The chemical problem at this site was how to grip a surface with two characters. One helix offered mostly small aliphatic side chains, while a second mixed leucine with arginine, glutamate and glutamine, so a binder had to cover nonpolar ground without stranding charges. The target was an E2/UBC family protein from Deinococcus, and the binder was a nanobody, numbered here sequentially along its chain. All structures and binding effects below were computed, and none was measured.

Target sequence: MTAVTSPVDLECVALDAAFPGASTRSLGDGSVLITLPQVALPDGWNQSVTAVYFTAPVNYPLANPDCFWADPALRLSGGALPANTNLTPLPDPGGLSTEPHLWFSWHVHSWTPGRDTLLSYARVIERRFQERR

Starting nanobody: QVQLVESGGGLVQAGGSLRLSCAASGSIVSMNVMGWYRQAPGKQRELVAVITSTGKTGYADSVEGRSTISSDNAKNTVYLQLSSLKPEDTAVYYCNAFRRRRGGGFLWEEYWGQGTQVTVSS

Co-folded model of the target and the binder:
Amino acid sequence: MTAVTSPVDLECVALDAAFPGASTRSLGDGSVLITLPQVALPDGWNQSVTAVYFTAPVNYPLANPDCFWADPALRLSGGALPANTNLTPLPDPGGLSTEPHLWFSWHVHSWTPGRDTLLSYARVIERRFQERR
Amino acid sequence: QVQLVESGGGLVQAGGSLRLSCAASGSIVSMNVMGWYRQAPGKQRELVAVITSTGKTGYADSVEGRSTISSDNAKNTVYLQLSSLKPEDTAVYYCNAFRRRRGGGFLWEEYWGQGTQVTVSS
């Protein structure tokens, strides 16, 4: 699959307005990789910003995004790995870095298709960063 | 706190046109994005059109070429002009606005109107 239906592309216009530089890339399995290149971090992290990556699944919006990646070097300010994380490659190593990125096991508790959007998921990600653990 | 009130819906013949209005109780220039969603009976709510604070627009494929989203910042109002209406455009249309702010933490504000009914008869 080389293109995604208009919901993801249209919602990326909204994402770009909130997270400048937001972009999409169709993956070989029909999902879409979303990149937020500069997400601001609160105090308690070893960086002030991080890139964030997540996928919109093939049947988005009936299925929600789940889990996300941040910069490979992102840590808590004391150097510890955050809870429920691992270093794993991004899902498409094509032209992107093959370096393992910091993967967060962070799940959406409820999802209402059409009401919840990629912006809703970006909000979930920002809430994770408020939890400095 | 911002309230959004939609108006301009109604019954229209296929091939006709409507202009929907979304009047905001506060400044729309401070919103990152405003947009229109619609929900037909028994279907999922879907995003129809968006307009950003810089005037960038986007449209769902189902209405591209038949719709125009615009804003009047002085009146704090966003419009959706729909033309060449089809029975499948029948839905409740909702205005939505979103703003992400820094203020000591991240402040997320999302507002929805109560909706306006559009009915397209064949």
């Amino acid at each position: 699959m080389t293109a995604v239906t208009s919901p993801v592309d249209l919602e990326c216009v909204a994402l770009d307005a909130a997270f400048p530089g937001a972009s999409t890339r169709s993956l070989g399995d029909g999902s879409v990789l979303i990149t937020l290149p500069q997400v601001a971090l609160p105090d308690g992290w070893n960086q002030s910003v991080t890139a964030v990556y997540f996928t919109a699944p093939v049947n988005y919006p009936l299925a929600n995004p789940d889990c996300f990646w941040a910069d490979p070097a992102l840590r808590l300010s004391g150097g510890a790995l955050p809870a429920n994380t691992n270093l794993t490659p991004l899902p498409d190593p094509g032209g992107l870095s093959t370096e393992p990125h910091l993967w967060f096991s962070w799940h959406v508790h409820s999802w209402t298709p059409g009401r919840d959007t990629l912006l809703s998921y970006a909000r979930v990600i920002e809430r994770r960063f408020q939890e400095r653990r | 706190q911002v309230q959004l009130v939609e108006s301009g819906g109604g019954l229209v013949q296929a091939g006709g046109s409507l202009r929907l209005s979304c009047a905001a109780s506060g400044s729309i220039v401070s919103m990152n994005v405003m947009g229109w969603y619609r929900q037909a009976p028994g279907k999922q709510r879907e995003l129809v059109a968006v307009i950003t604070s810089t005037g960038k627009t986007g449209y769902a494929d189902s209405v591209e070429g038949r719709s125009t989203i615009s804003s009047d910042n002085a009146k704090n109002t966003v419009y959706l002009q729909l033309s060449s209406l089809k029975p499948e455009d029948t839905a409740v249309y909702y205005c939505n606005a979103f703003r992400r702010r820094r203020g000591g933490g991240f402040l997320w504000e999302e507002y929805w109107g109560q909706g306006t009914q559009v009915t397209v008869s064949s």

In the starting model, the binder's CDR1 and CDR2 lay along the target helix running from Leu10 to Ala18. CDR3 reached the helix bearing Leu119, Arg123 and Glu126, and the framework met the target's loop at Pro113 and Gly114. Each variant was built on the best design so far, the incumbent, and judged against it. Mutations always refer to the binder.

The first variant was Val33Leu + Phe98Leu. Val33 in CDR1 had packed against the target's Ala14, and Phe98 in CDR3 against Ala18 and Leu119. Predicted affinity was lower than the incumbent's, and the pair was dropped. Leu33 still met Ala14, but Leu98 kept only Leu119. The binder's Asn32 also left Ala17, although its Glu110 gained a salt bridge to Arg123. Leucine may have filled the space at 98 less well, but either mutation could have been responsible.

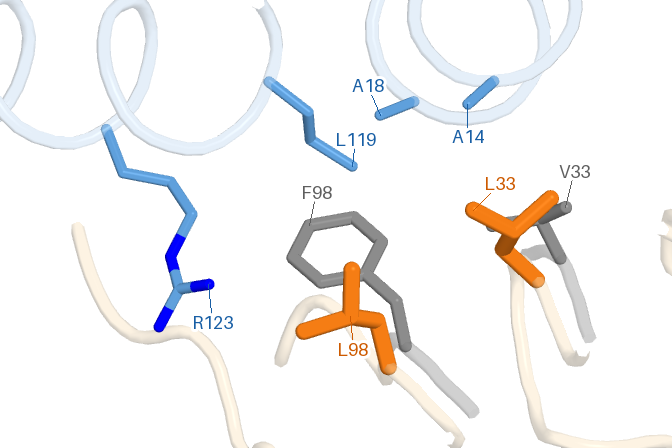
Val33Leu + Phe98Leu near the target's Ala14, Ala18, Leu119 and Arg123, with old side chains gray, new ones orange and target residues blue. Only one of the repeated predictions is pictured each time, with dashes for its possible hydrogen bonds; the text goes by what most predictions agree on, which may be fewer bonds.

Next came Asn32Asp + Val50Thr + Phe106Leu. Asn32 had hydrogen-bonded to the backbone of the target's Ala17, Val50 in CDR2 had touched Val13, and Phe106 in CDR3 had rested on Glu126. With these applied, predicted binding fell steeply, and no reliable pose emerged. Aspartate lacks asparagine's amide donor, and threonine brings a hydroxyl to a nonpolar contact, so either could plausibly have contributed.

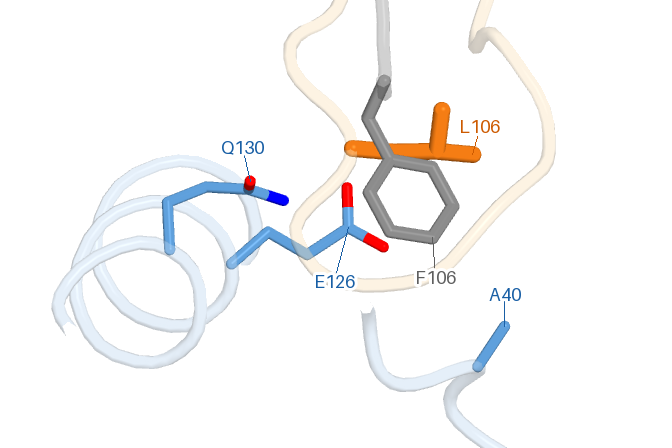
Phe106Leu, superposed on the incumbent's pose, with the target's Ala40, Glu126 and Gln130.

Gly58Glu + Arg100Phe changed a CDR2 glycine that grazed the target's Leu10 and a CDR3 arginine that lay on Phe19 and formed a salt bridge with Glu126. Modelled binding went down sharply, leaving the placement uncertain. Phenylalanine could not replace the ion pair, and glutamate probably made a poor neighbor for leucine.

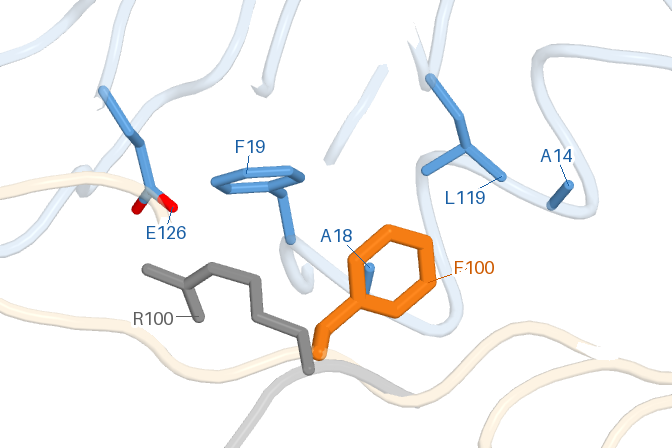
Arg100Phe, overlaid on the incumbent's pose, among the target's Ala14, Ala18, Phe19, Leu119 and Glu126.

In Gly58Ile + Trp108Glu, the same glycine changed along with a CDR3 tryptophan that covered the target's Phe19, Leu119, Ala122, Arg123 and Glu126, hydrogen-bonding to the last. On the prediction, I would call this a heavy loss for binding. There was no dependable complex to inspect, but a carboxylate among nonpolar groups and beside Glu126 seemed costly, and isoleucine may have crowded position 58.

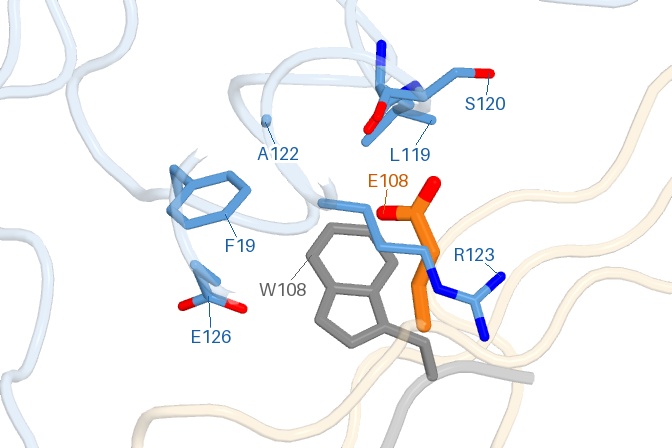
Trp108Glu, set on the incumbent's pose, with the target's Phe19, Leu119, Ala122, Arg123 and Glu126.

Ser53Arg + Gly104Arg altered positions in CDR2 and CDR3 that had no stable contact with the target. Carrying them, the binder was essentially unchanged in predicted binding, and the incumbent stayed. Neither arginine found a partner, which probably explained the indifference. Elsewhere, the binder's Leu47 picked up Glu11, and its Arg100 hydrogen-bonded to the Ala18 backbone.

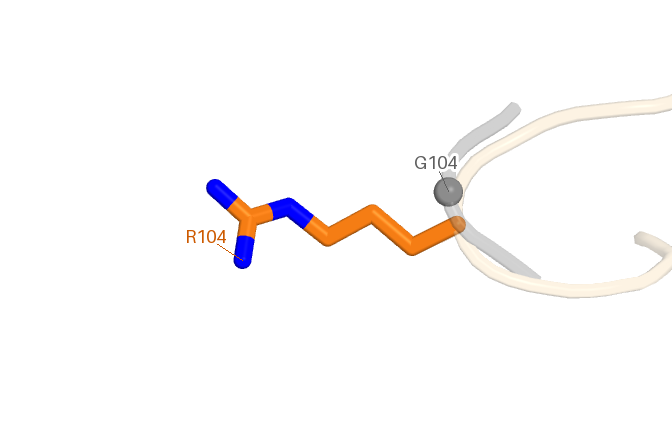
Gly104Arg, with no target residue near enough to be drawn.

Asn32Trp + Gly58Tyr + Phe106Tyr placed large aromatics at the positions that had touched the target's Ala17, Leu10 and Glu126, respectively. The complex was predicted to be far weaker, with no well-defined geometry. Crowding against the first helix was a reasonable guess. Every replacement of Gly58 had now accompanied a severe loss, though never as a lone mutation.

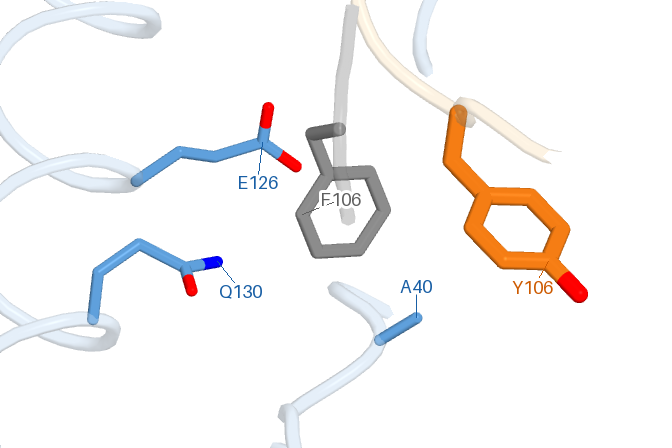
Phe106Tyr, superposed on the incumbent's pose, beside the target's Ala40, Glu126 and Gln130.

Asn32Tyr + Phe106Leu + Trp108Phe again changed the partner of the target's Ala17, together with both CDR3 aromatics on Glu126. Computed affinity was much lower, and the binder could not be placed with assurance. The mutations removed the amide at 32 and the indole donor at 108, but without a pose the blame could not be divided.

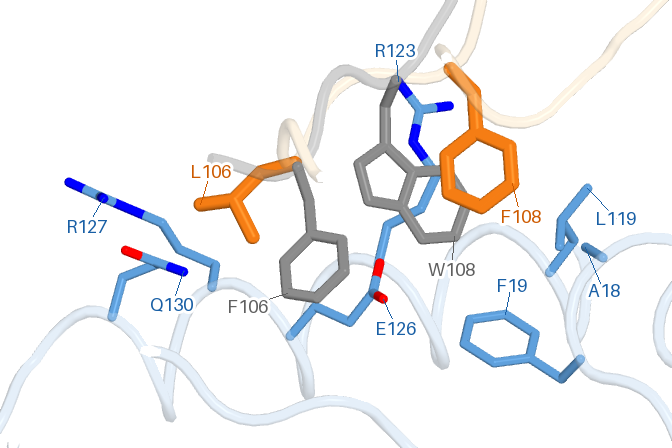
Trp108Phe and Phe106Leu near the target's Phe19, Leu119, Arg123, Glu126 and Gln130.

Asn32Lys + Tyr59Phe + Arg102Pro combined that CDR1 position with two marginal ones: Tyr59 in CDR2 had brushed the target's Leu10, and Arg102 in CDR3 its Ala40 and Leu41. Predicted binding stayed about flat, so nothing was adopted. Lys32 only skimmed Ala17, Phe59 lightly touched Val4 and Leu10, and Pro102 made no lasting contact. New framework contacts with Thr117 and Ala3 may have offset reduced packing by the binder's Trp108. Evidently the hydrogen bond from Asn32 was dispensable here.

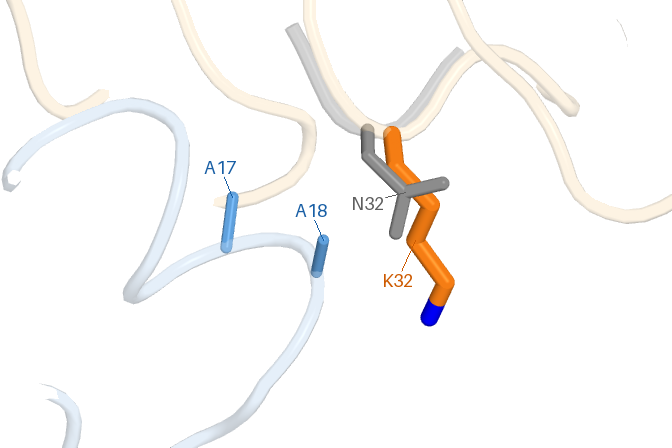
Asn32Lys beside the target's Ala17 and Ala18.

Thr57Leu + Phe98Met paired a CDR2 residue that had no steady partner with the ring on the target's Ala18 and Leu119. Modelled binding went up, and this variant became the incumbent. Leu57 just reached Val13, while Met98 lay against Leu119 and Arg123. The binder's Trp108 took over Ala18, Phe106 gained Pro42, and Arg100 exchanged Phe19 for a hydrogen bond to the Ala18 backbone, while Asn32 released Ala17. Flexible methionine may have let CDR3 settle differently, although its effect was not separated from that of Leu57.

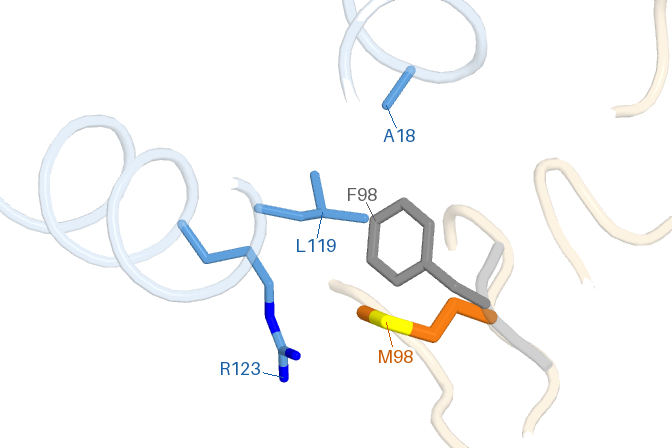
Phe98Met with the target's Ala18, Leu119 and Arg123.

Leu57Thr + Phe106Thr + Leu107Ile reversed the mutation near the target's Val13 and changed two CDR3 residues. Phe106 by now covered Ala40, Leu41, Pro42 and Gln130, whereas Leu107 had no regular contact. I would count this a predicted loss, and it was set aside. Thr106 met Glu126 and hydrogen-bonded to Gln130 but gave up the loop, and Ile107 remained unengaged. The lost loop packing or the reversion at 57 could have accounted for the decline.

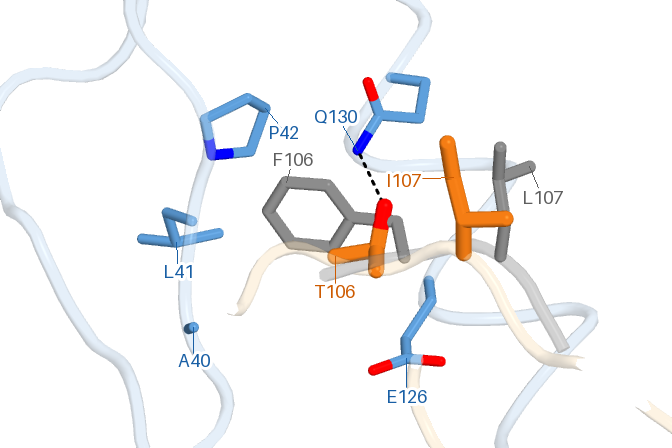
Phe106Thr and Leu107Ile near the target's Ala40, Leu41, Pro42, Glu126 and Gln130.

Thr52Tyr + Tyr59Phe lay entirely in CDR2, where Thr52 had sat on the target's Val13 and Ala17 and Tyr59 at the edge of Leu10. The binder was severely impaired in predicted binding and had no convincing pose. Since Phe59 had been tolerated earlier, I suspected that Tyr52 was too large for so close an approach to the helix.

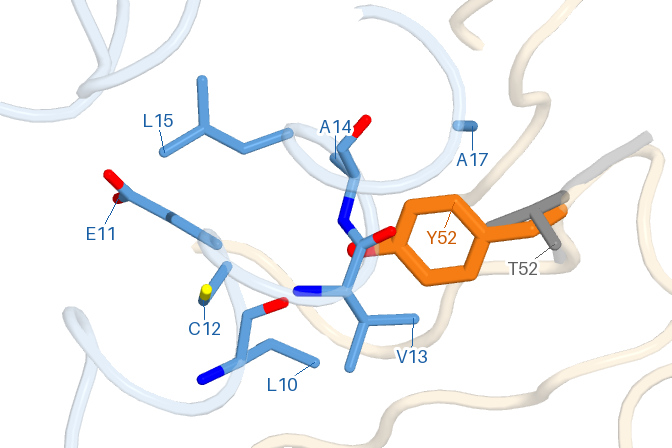
Thr52Tyr, overlaid on the incumbent's pose, against the target's Leu10, Val13, Ala14 and Ala17.

Phe106Met + Glu110Leu replaced the ring on the target's Ala40 loop and the CDR3 glutamate paired with Arg123. The modelled complex was much weaker, and its arrangement unresolved. Leucine could not balance the arginine's charge, a likely cost, though methionine may have shared the responsibility.

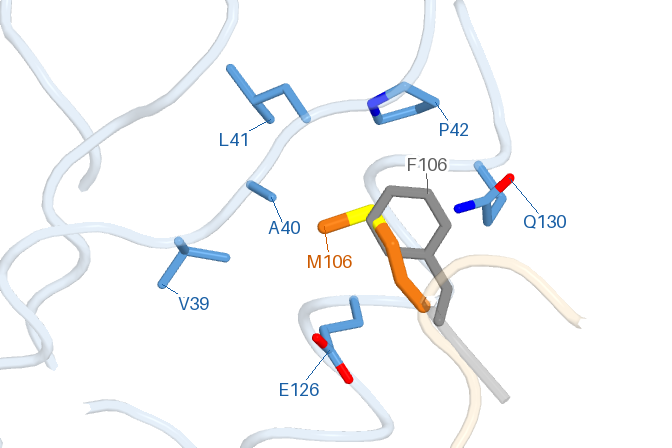
Phe106Met near the target's Ala40, Leu41, Pro42, Glu126 and Gln130.

Phe106Thr + Leu107Ile + Trp108Leu revisited two earlier mutations, keeping Leu57 and also changing the tryptophan that lay on the target's Ala18, Leu119 and Arg123 and hydrogen-bonded to Glu126. Predicted affinity was higher, making this the new incumbent. Leu108 preserved that packing and used its backbone to hydrogen-bond with Arg123 and Glu126. Thr106 touched Ala40 and bonded to Gln130, Ile107 met Glu126, Arg127 and Gln130, and the binder's Asn32 regained its bond to Ala17. Leucine perhaps let the CDR3 main chain approach the helix, but this variant differed from the earlier Thr106 design at both 57 and 108, so neither was isolated.

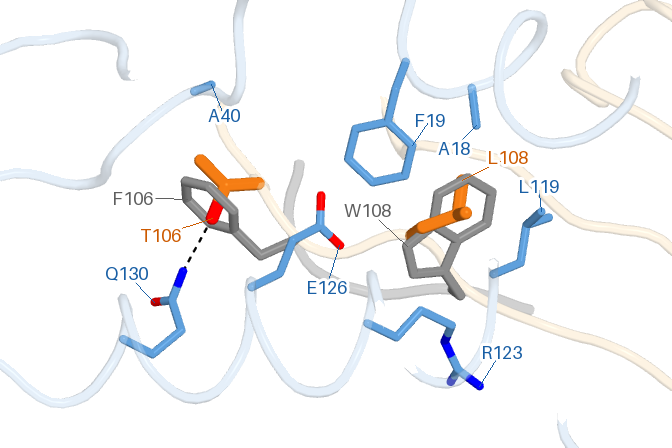
Trp108Leu and Phe106Thr among the target's Ala18, Phe19, Ala40, Leu119, Arg123, Glu126 and Gln130.

Gly104Asp changed only a CDR3 glycine that had no consistent contact with the target. Computed binding rose, and the mutation was kept. Asp104 found no partner either, and Ile107 lost its new packing, so the contacts did not explain the gain. Because the variant with arginine here had been neutral, an indirect effect of negative charge or loop shape was conceivable.

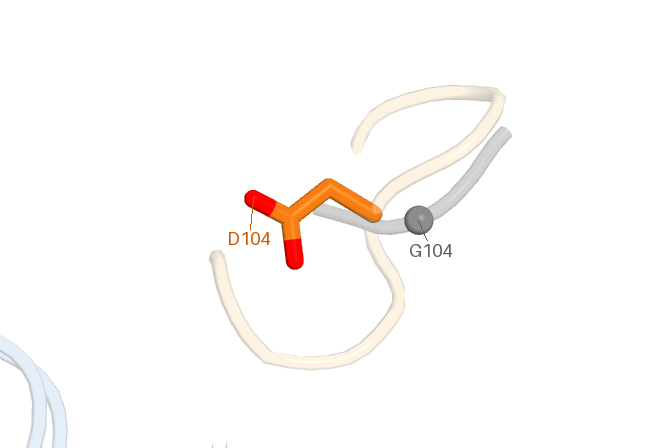
Gly104Asp, with no target residue within drawing range.

Val50Ile + Met98Phe + Gly105Ser enlarged the valine on the target's Val13, restored the ring at the position facing Leu119 and Arg123, and changed a CDR3 glycine at the fringe of Ala40. Binding was predicted to go up, and all three were retained. Ile50 spanned Leu10, Val13 and Ala14, Phe98 kept methionine's partners, and Ser105 remained marginal. The binder's Asn32 also reached Ala18, while framework Asp61 and Trp112 gained Thr5 and Arg115. Fuller coverage of the aliphatic helix by isoleucine was an attractive explanation, though it was not tested alone.

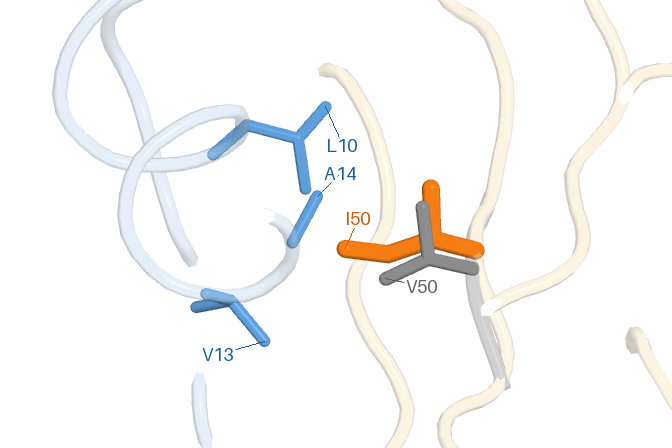
Val50Ile against the target's Leu10, Val13 and Ala14.

That variant was the best of the run, with a confidently modelled interface and predicted binding far above the start. It carried Val50Ile, Thr57Leu, Gly104Asp, Gly105Ser, Phe106Thr, Leu107Ile and Trp108Leu, with position 98 back at phenylalanine.

Final nanobody: QVQLVESGGGLVQAGGSLRLSCAASGSIVSMNVMGWYRQAPGKQRELVAIITSTGKLGYADSVEGRSTISSDNAKNTVYLQLSSLKPEDTAVYYCNAFRRRRGDSTILEEYWGQGTQVTVSS

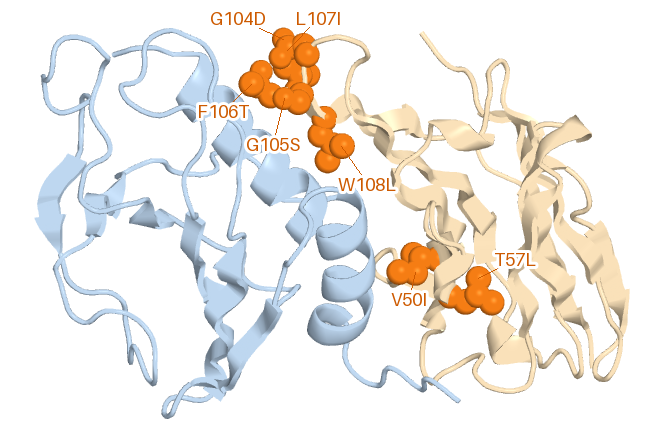
The whole final complex, with the target pale blue, the binder pale orange and side chains that differ from the start as orange spheres.

The predictions favored compact side chains along the target's Leu10 to Ala18 helix: the binder's Val33, Leu47, Ile50 and Thr52, with Asn32 bonding to the backbone. Around the target's Leu119, they favored phenylalanine or methionine at 98 and leucine at 108, the latter in company with Thr106 bonding to Gln130. The best design also answered both charges on that helix, pairing Arg100 with the target's Glu126 and Glu110 with its Arg123, and it kept Asp104, which helped without touching the target. The changes to avoid, all inferred from combined mutations, were large rings at 32 or 52, added bulk at 58, a carboxylate at 108, and nonpolar replacements for either salt-bridging residue.